# Reading a nanobody interface through its substitutions

The target is the RQC P-site tRNA stabilizing factor from Mycoplasmatota, or possibly one domain of it: MRLDKFLKISRLIKRRSVAKKASEDDLVMVNEKIAKPSKEIAVGDLIKIRYAKTTIVLKVLSLNQSIKKEDASSMYEIIEKIDN

The starting binder is a nanobody (VHH): EVQLVESGGGVVQPGRSLRLSCAASGFTISWRSMHWVRQAPGKGLEWIGNIYAGGTTNYNPSLKSLVTISRDDSTNTLYLQMNSLRAEDTAIYYCARGNLLRPSNPPDISAFDYWGKGTLVTVSS

The two are predicted to dock like this:
């Protein structure tokens, strides 16, 4: 699954165009490397996202595209977070 | 400033249980991965387990049946419960904070950014 699609489906970033822009602006890392929107991600990957007010690190738990909107947070677990 | 202060160590008899505490200050413990590590005399560091910001716990497979990690967000305190203690559990026990800049799966002890001074547990009759 592409990084930009994962960020949208998991509700970590609401729109895929915003997720693509965030990755292109070097705000998203996968396994300690800055990642392009097309980066293929796997279960167990660590994703770091720098938002305006916070930074989070998460671990990918599931790539199941059939997950309901209310269950989107089950696709990952939060490992670290901090205020910017 | 970030500080981690372990307590609860001491001399205990084999077969007994002990709960260690780690009081954290300078950050919110529930936002960070927190780890327990021990060092027995003459040995290297051994990772015991952690709790992630989201609340999931992970354990060293060799210790999994003997230990439980928890935290109390209202007191900003991390706990290590140890059961059925043996002489080989004699060690200095440290709490440590995960590194936002160098996250790892599985956790990498060398990357932890803050450590307590440790608390000594001696299991002896």
């Amino acid at each position: 699954m592409r990084l930009d699609k994962f960020l949208k489906i998991s509700r970590l970033i609401k729109r895929r165009s915003v997720a693509k822009k965030a990755s292109e602006d070097d705000l998203v890392m996968v396994n300690e490397k800055i990642a392009k929107p097309s980066k293929e991600i796997a279960v167990g990957d660590l994703i770091k996202i720098r938002y305006a007010k916070t930074t989070i690190v998460l671990k990918v738990l599931s790539l199941n595209q059939s997950i309901k909107k209310e269950d989107a947070s089950s696709m990952y677990e939060i490992i670290e977070k901090i205020d910017n | 400033e970030v500080q981690l202060v372990e307590s609860g160590g001491g001399v205990v008899q084999p077969g007994r249980s002990l709960r260690l505490s780690c009081a954290a200050s300078g950050f919110t413990i529930s936002w960070r991965s927190m780890h327990w590590v021990r060092q027995a005399p003459g040995k290297g560091l051994e990772w015991i387990g952690n709790i992630y910001a989201g609340g999931t716990t992970n354990y060293n497979p060799s210790l999994k049946s003997l230990v439980t990690i928890s935290r109390d967000d209202s007191t900003n305190t991390l706990y290590l419960q140890m059961n059925s203690l043996r002489a080989e559990d004699t060690a200095i026990y440290y709490c440590a904070r995960g590194n936002l800049l160098r996250p790892s799966n599985p956790p990498d002890i060398s990357a932890f950014d803050y450590w307590g001074k440790g608390t000594l547990v001696t299991v002896s009759s």

Numbering runs sequentially along each chain, with no antibody scheme. Every structure and effect described here comes from computational prediction, not measurement.

The site lies mostly on target strands, centred on the stretch from Glu77 to Asp83. The binder's CDR1 and CDR2 loops form backbone hydrogen bonds along this stretch, and its Arg32 makes a salt bridge with target Glu80. CDR3 extends the interface to target Leu46, Thr55 and Val57. Each trial is compared with the current lead, the best design so far.

## Trial 1

What does G98K do in CDR3?

Result: It is predicted to destabilize the complex, so the starting design remains the current lead. Binder Gly98 only grazes target Glu80. A lysine might seem a natural partner for that acid, but the variant cannot be placed reliably on the target. The loop may need glycine's small size or flexibility.

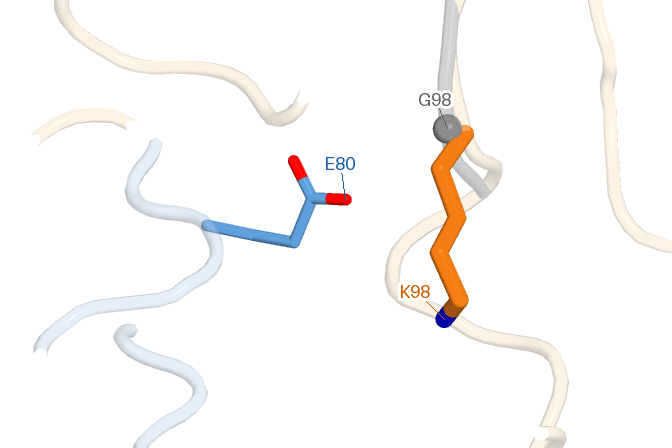
G98K laid onto the earlier pose near target Glu80, with the old residue gray, the new one orange and the target blue. Here and below, any dashes link polar atoms that lie close in one sampled model; the text follows the consensus of the predictions, so the two can differ.

## Trial 2

How does W31F, a smaller aromatic in CDR1, fare?

Result: The predicted complex is less stable. Binder Trp31 lies against target Lys81, Ile82 and Asp83 and shares a backbone hydrogen bond with Lys81. Phenylalanine yields no dependable pose, so the contacts cannot explain the loss.

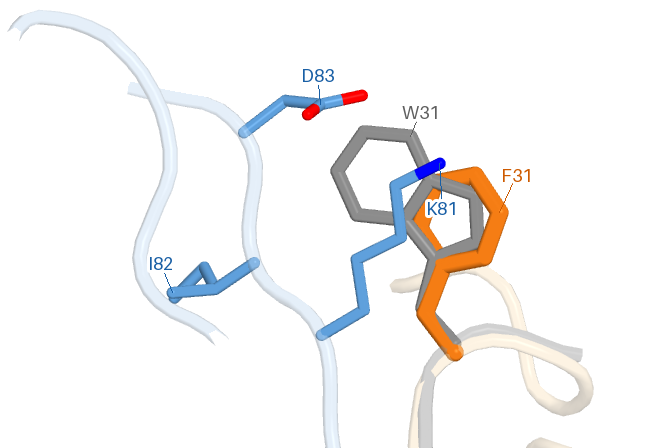
W31F beside target Lys81, Ile82 and Asp83.

## Trial 3

What happens with A53L/G98S, in CDR2 and CDR3?

Result: The pair is predicted to destabilize the complex. Binder Ala53 nestles against target Ile78 and Ile79, bonding backbone to backbone with the latter, while Gly98 sits near target Glu80. Either larger side chain could crowd its surroundings, but the variant's placement is uncertain and neither can be blamed alone.

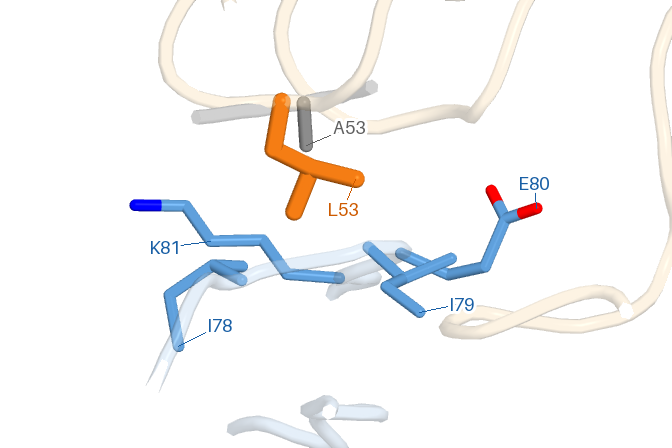
A53L laid onto the earlier pose, with target Ile78 through Lys81.

## Trial 4

What is the effect of G54H in CDR2?

Result: Modelled stability falls. Binder Gly54 makes a backbone hydrogen bond with target Ile78, which brings the chains close together. The histidine variant has no convincing pose, perhaps because a ring is too bulky for that approach.

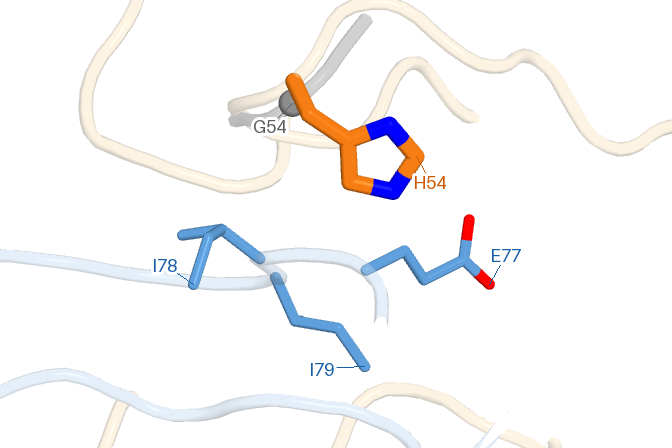
G54H laid onto the earlier pose, with target Glu77, Ile78 and Ile79.

## Trial 5

What if W31A trims this CDR1 side chain to a methyl group?

Result: Predicted stability is about unchanged, and the current lead stays. Binder Ala31 keeps the backbone bond to target Lys81 but gives up tryptophan's packing on Lys81 through Asp83. Binder Leu100 also leaves target Thr55. That packing appears dispensable in this design.

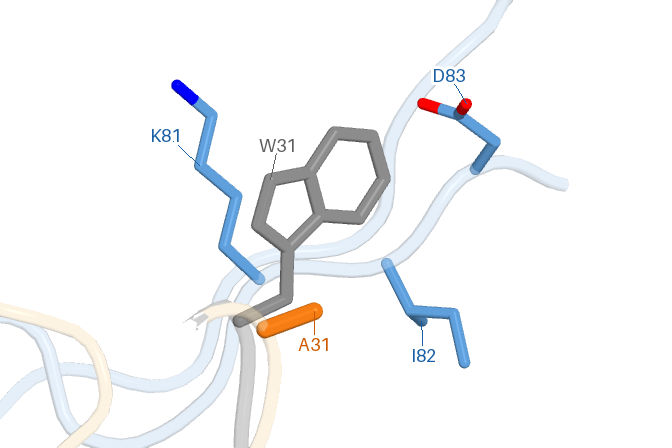
W31A with target Lys81, Ile82 and Asp83.

## Trial 6

How does the complex respond to R32Y in CDR1?

Result: The substitution is predicted to destabilize it. Binder Arg32 pairs its positive charge with target Glu80, something neutral tyrosine cannot do. Losing the salt bridge is a plausible cause, though there is no reliable pose to check.

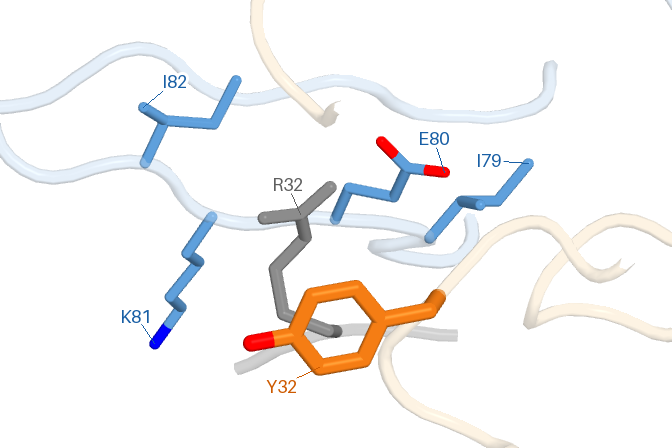
R32Y beside target Ile79 through Ile82.

## Trial 7

What does G98R bring to CDR3?

Result: It lowers the computed stability of the complex. Glycine's slight contact with target Glu80 gives way to an uncertain placement, as it does with lysine. Both results suggest that room or backbone freedom at binder position 98 matters more than a complementary charge.

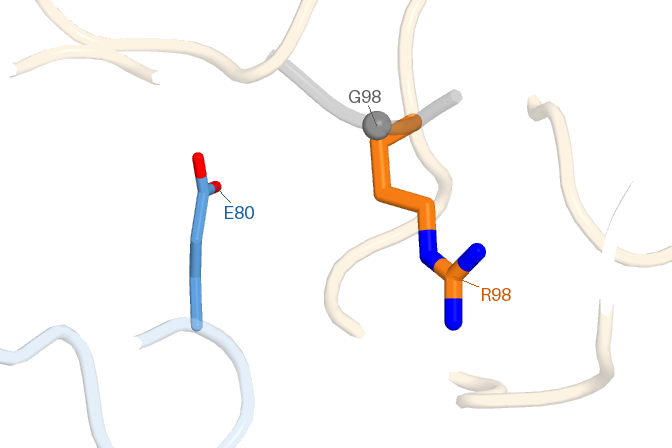
G98R near target Glu80.

## Trial 8

What comes of W31N/G54S, two polar substitutions in CDR1 and CDR2?

Result: Together they are predicted to stabilize the complex, and the variant becomes the current lead. Binder Asn31 retains the backbone bond to target Lys81 without tryptophan's broad packing. Ser54 keeps its backbone bond to target Ile78 and adds a hydrogen bond to Glu77, whose carboxylate suits a hydroxyl donor. Binder Leu100 also gains a backbone hydrogen bond to target Lys48. The serine contact is an appealing explanation, but this trial does not separate the substitutions.

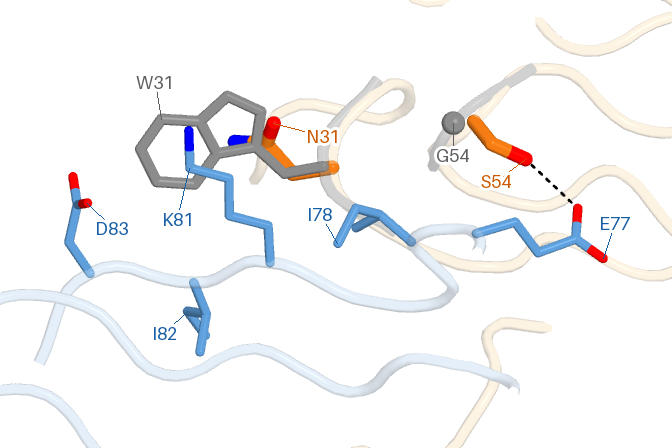
W31N/G54S with target Glu77, Ile78 and Lys81 through Asp83.

## Trial 9

How does S54V in CDR2 compare?

Result: It is predicted to destabilize the complex strongly. Binder Ser54 bonds to target Glu77 and Ile78, whereas the valine variant finds no clear pose. Valine lacks the hydroxyl and branches next to the backbone. Taken with histidine, it suggests that this position tolerates little bulk.

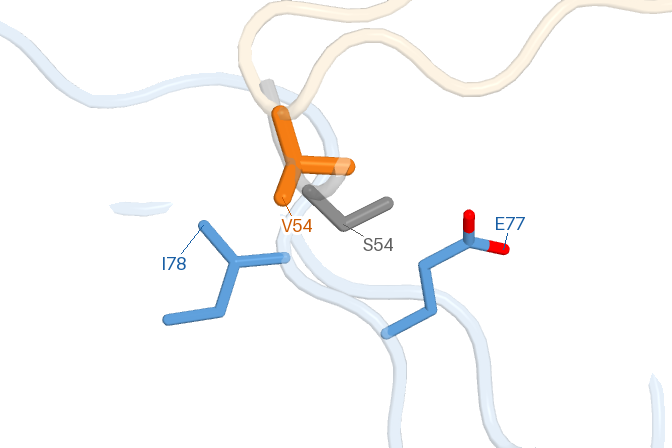
S54V beside target Glu77 and Ile78.

## Trial 10

What follows from R32G/P103H, in CDR1 and CDR3?

Result: Predicted stability drops sharply. The substitutions remove both the arginine that pairs with target Glu80 and the proline that rests on target Val57. The variant cannot be positioned with confidence, and either change, or both, could be responsible.

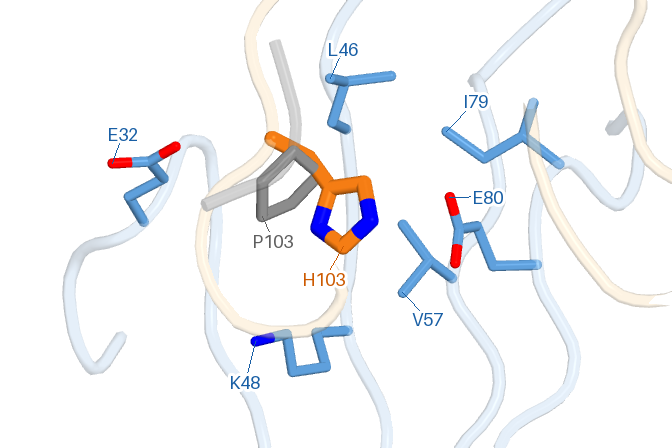
P103H among target residues including Leu46, Lys48 and Val57.

## Trial 11

What does L100Y do in CDR3?

Result: It is predicted to stabilize the complex and joins W31N/G54S in the current lead. Binder Leu100 contacts target Thr55, Glu80 and Ile82, with a backbone hydrogen bond to Lys48. Tyr100 instead lies against Val57 and Glu80, with a backbone hydrogen bond to Glu80.

Elsewhere, binder Arg32 gains packing on target Ile82, while binder Arg102 loses a salt bridge to target Glu32 and binder Asn105 loses its bond to the backbone of target Gly44. The broad ring may fit the strand surface well enough to outweigh those losses.

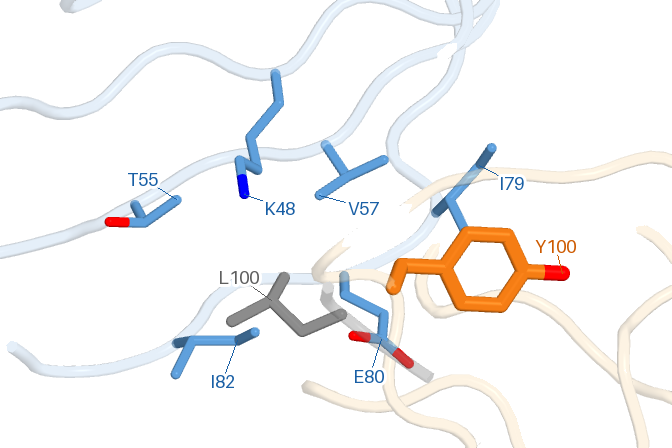
L100Y with target residues including Thr55, Val57, Glu80 and Ile82.

## Trial 12

What happens when N31W returns tryptophan to CDR1?

Result: The modelled complex becomes more stable, making this the current lead. Binder Asn31 touches only target Lys81, while Trp31 keeps the same backbone bond and also covers Ile82 and Asp83. Binder Ser54 loses a side-chain bond to the backbone of target Ile78. The wider packing may explain the gain, but alanine roughly matches tryptophan in the starting design, so its value seems to depend on the surrounding residues.

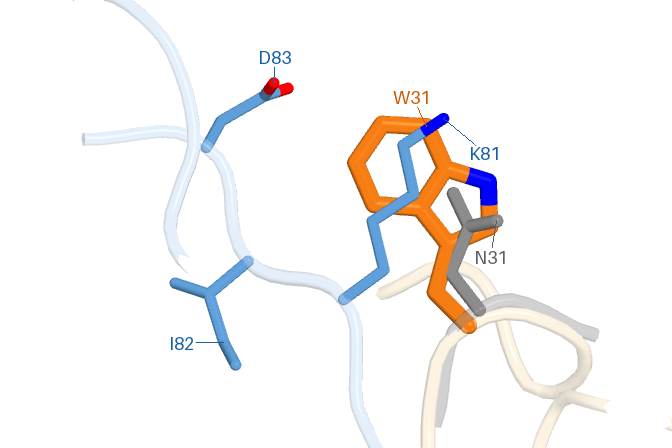
N31W beside target Lys81, Ile82 and Asp83.

## Trial 13

How does T56N, a polar exchange in CDR2, fare?

Result: A large destabilization is predicted. Threonine and asparagine both touch target Glu77 and hydrogen bond to it. The one listed difference lies elsewhere, as binder Ser33 loses its backbone bond to target Glu80. That hints at a shift in fit but hardly explains the size of the effect.

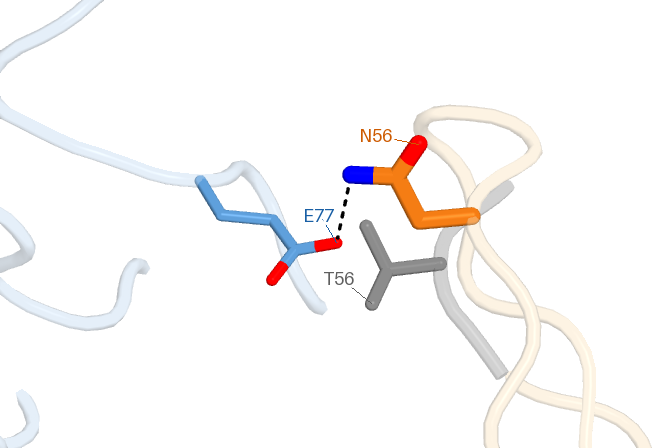
T56N next to target Glu77.

## Trial 14

What is the effect of L101F in CDR3?

Result: It is predicted to destabilize the complex severely. Binder Leu101 only brushes target Glu32 and Lys48, and Phe101 makes no consistent contact with the target. Direct contacts say little here, although the leucine may help shape the loop.

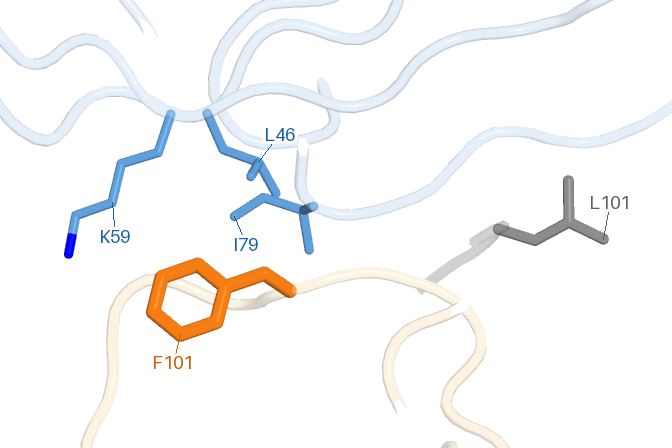
L101F, with the old binder laid onto the new pose, near target Leu46, Lys59 and Ile79.

## Trial 15

What does T56H change in CDR2?

Result: The complex loses predicted stability. Like threonine, binder His56 lies against target Glu77 and hydrogen bonds to it, so the contacts leave the loss unexplained. Since asparagine also keeps them, threonine's compact, branched shape may be what matters.

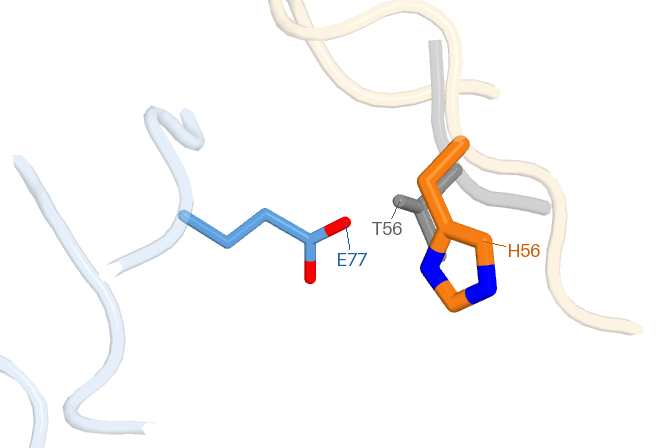
T56H next to target Glu77.

## Trial 16

How does P103S affect CDR3?

Result: It is predicted to destabilize the complex greatly, and the current lead stands. Binder Pro103 rests on target Val57, while Ser103 only skims Glu32, Leu46 and Lys48. Binder Asn105 comes away from target Leu46. At target Glu80, binder Ser33 trades a hydrogen bond for packing and Tyr100 gains a backbone bond. Proline probably supplies both a nonpolar surface and a restraint on the loop.

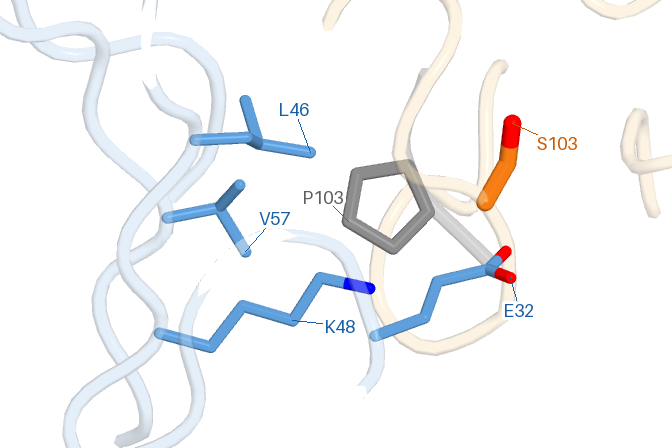
P103S with target Glu32, Leu46, Lys48 and Val57.

## The best design

The best design overall comes from trial 12: EVQLVESGGGVVQPGRSLRLSCAASGFTISWRSMHWVRQAPGKGLEWIGNIYASGTTNYNPSLKSLVTISRDDSTNTLYLQMNSLRAEDTAIYYCARGNYLRPSNPPDISAFDYWGKGTLVTVSS

It differs from the start by G54S/L100Y, since position 31 has returned to tryptophan. Its complex is predicted to be far more stable than the starting one, with moderate confidence in the modelled interface.

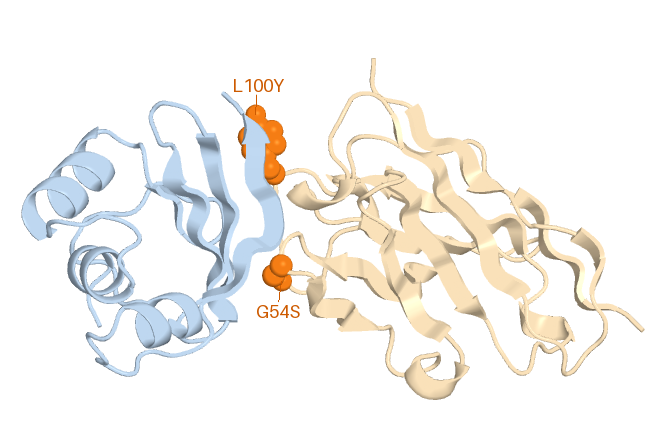
The whole final complex, with the target pale blue, the binder pale orange and the G54S/L100Y side chains as orange spheres.

## What this target wants from a binder

The predictions favor a binder that follows the target strand from Glu77 to Asp83 closely. Binder positions 31, 33, 53 and 54 supply backbone hydrogen bonds, while Tyr52 and Ala53 cover target Ile79. The strand's glutamates take polar partners: binder Ser54 and Thr56 for Glu77, and Ser33 and positively charged Arg32 for Glu80.

Around this core, the predictions favor well-placed packing. In the final model, binder Tyr100 lies on target Glu80 and Ile82, Pro103 on target Val57, and Asn105 on target Leu46. Tryptophan is preferred to asparagine at binder position 31 once Ser54 and Tyr100 are present.

They disfavor long, charged side chains at binder position 98, bulky or branched ones at 54, phenylalanine at 31 or 101, and the tested replacements for Arg32, Thr56 and Pro103. Keeping a residue's contacts, or changing one that has hardly any, is no guarantee of keeping predicted stability.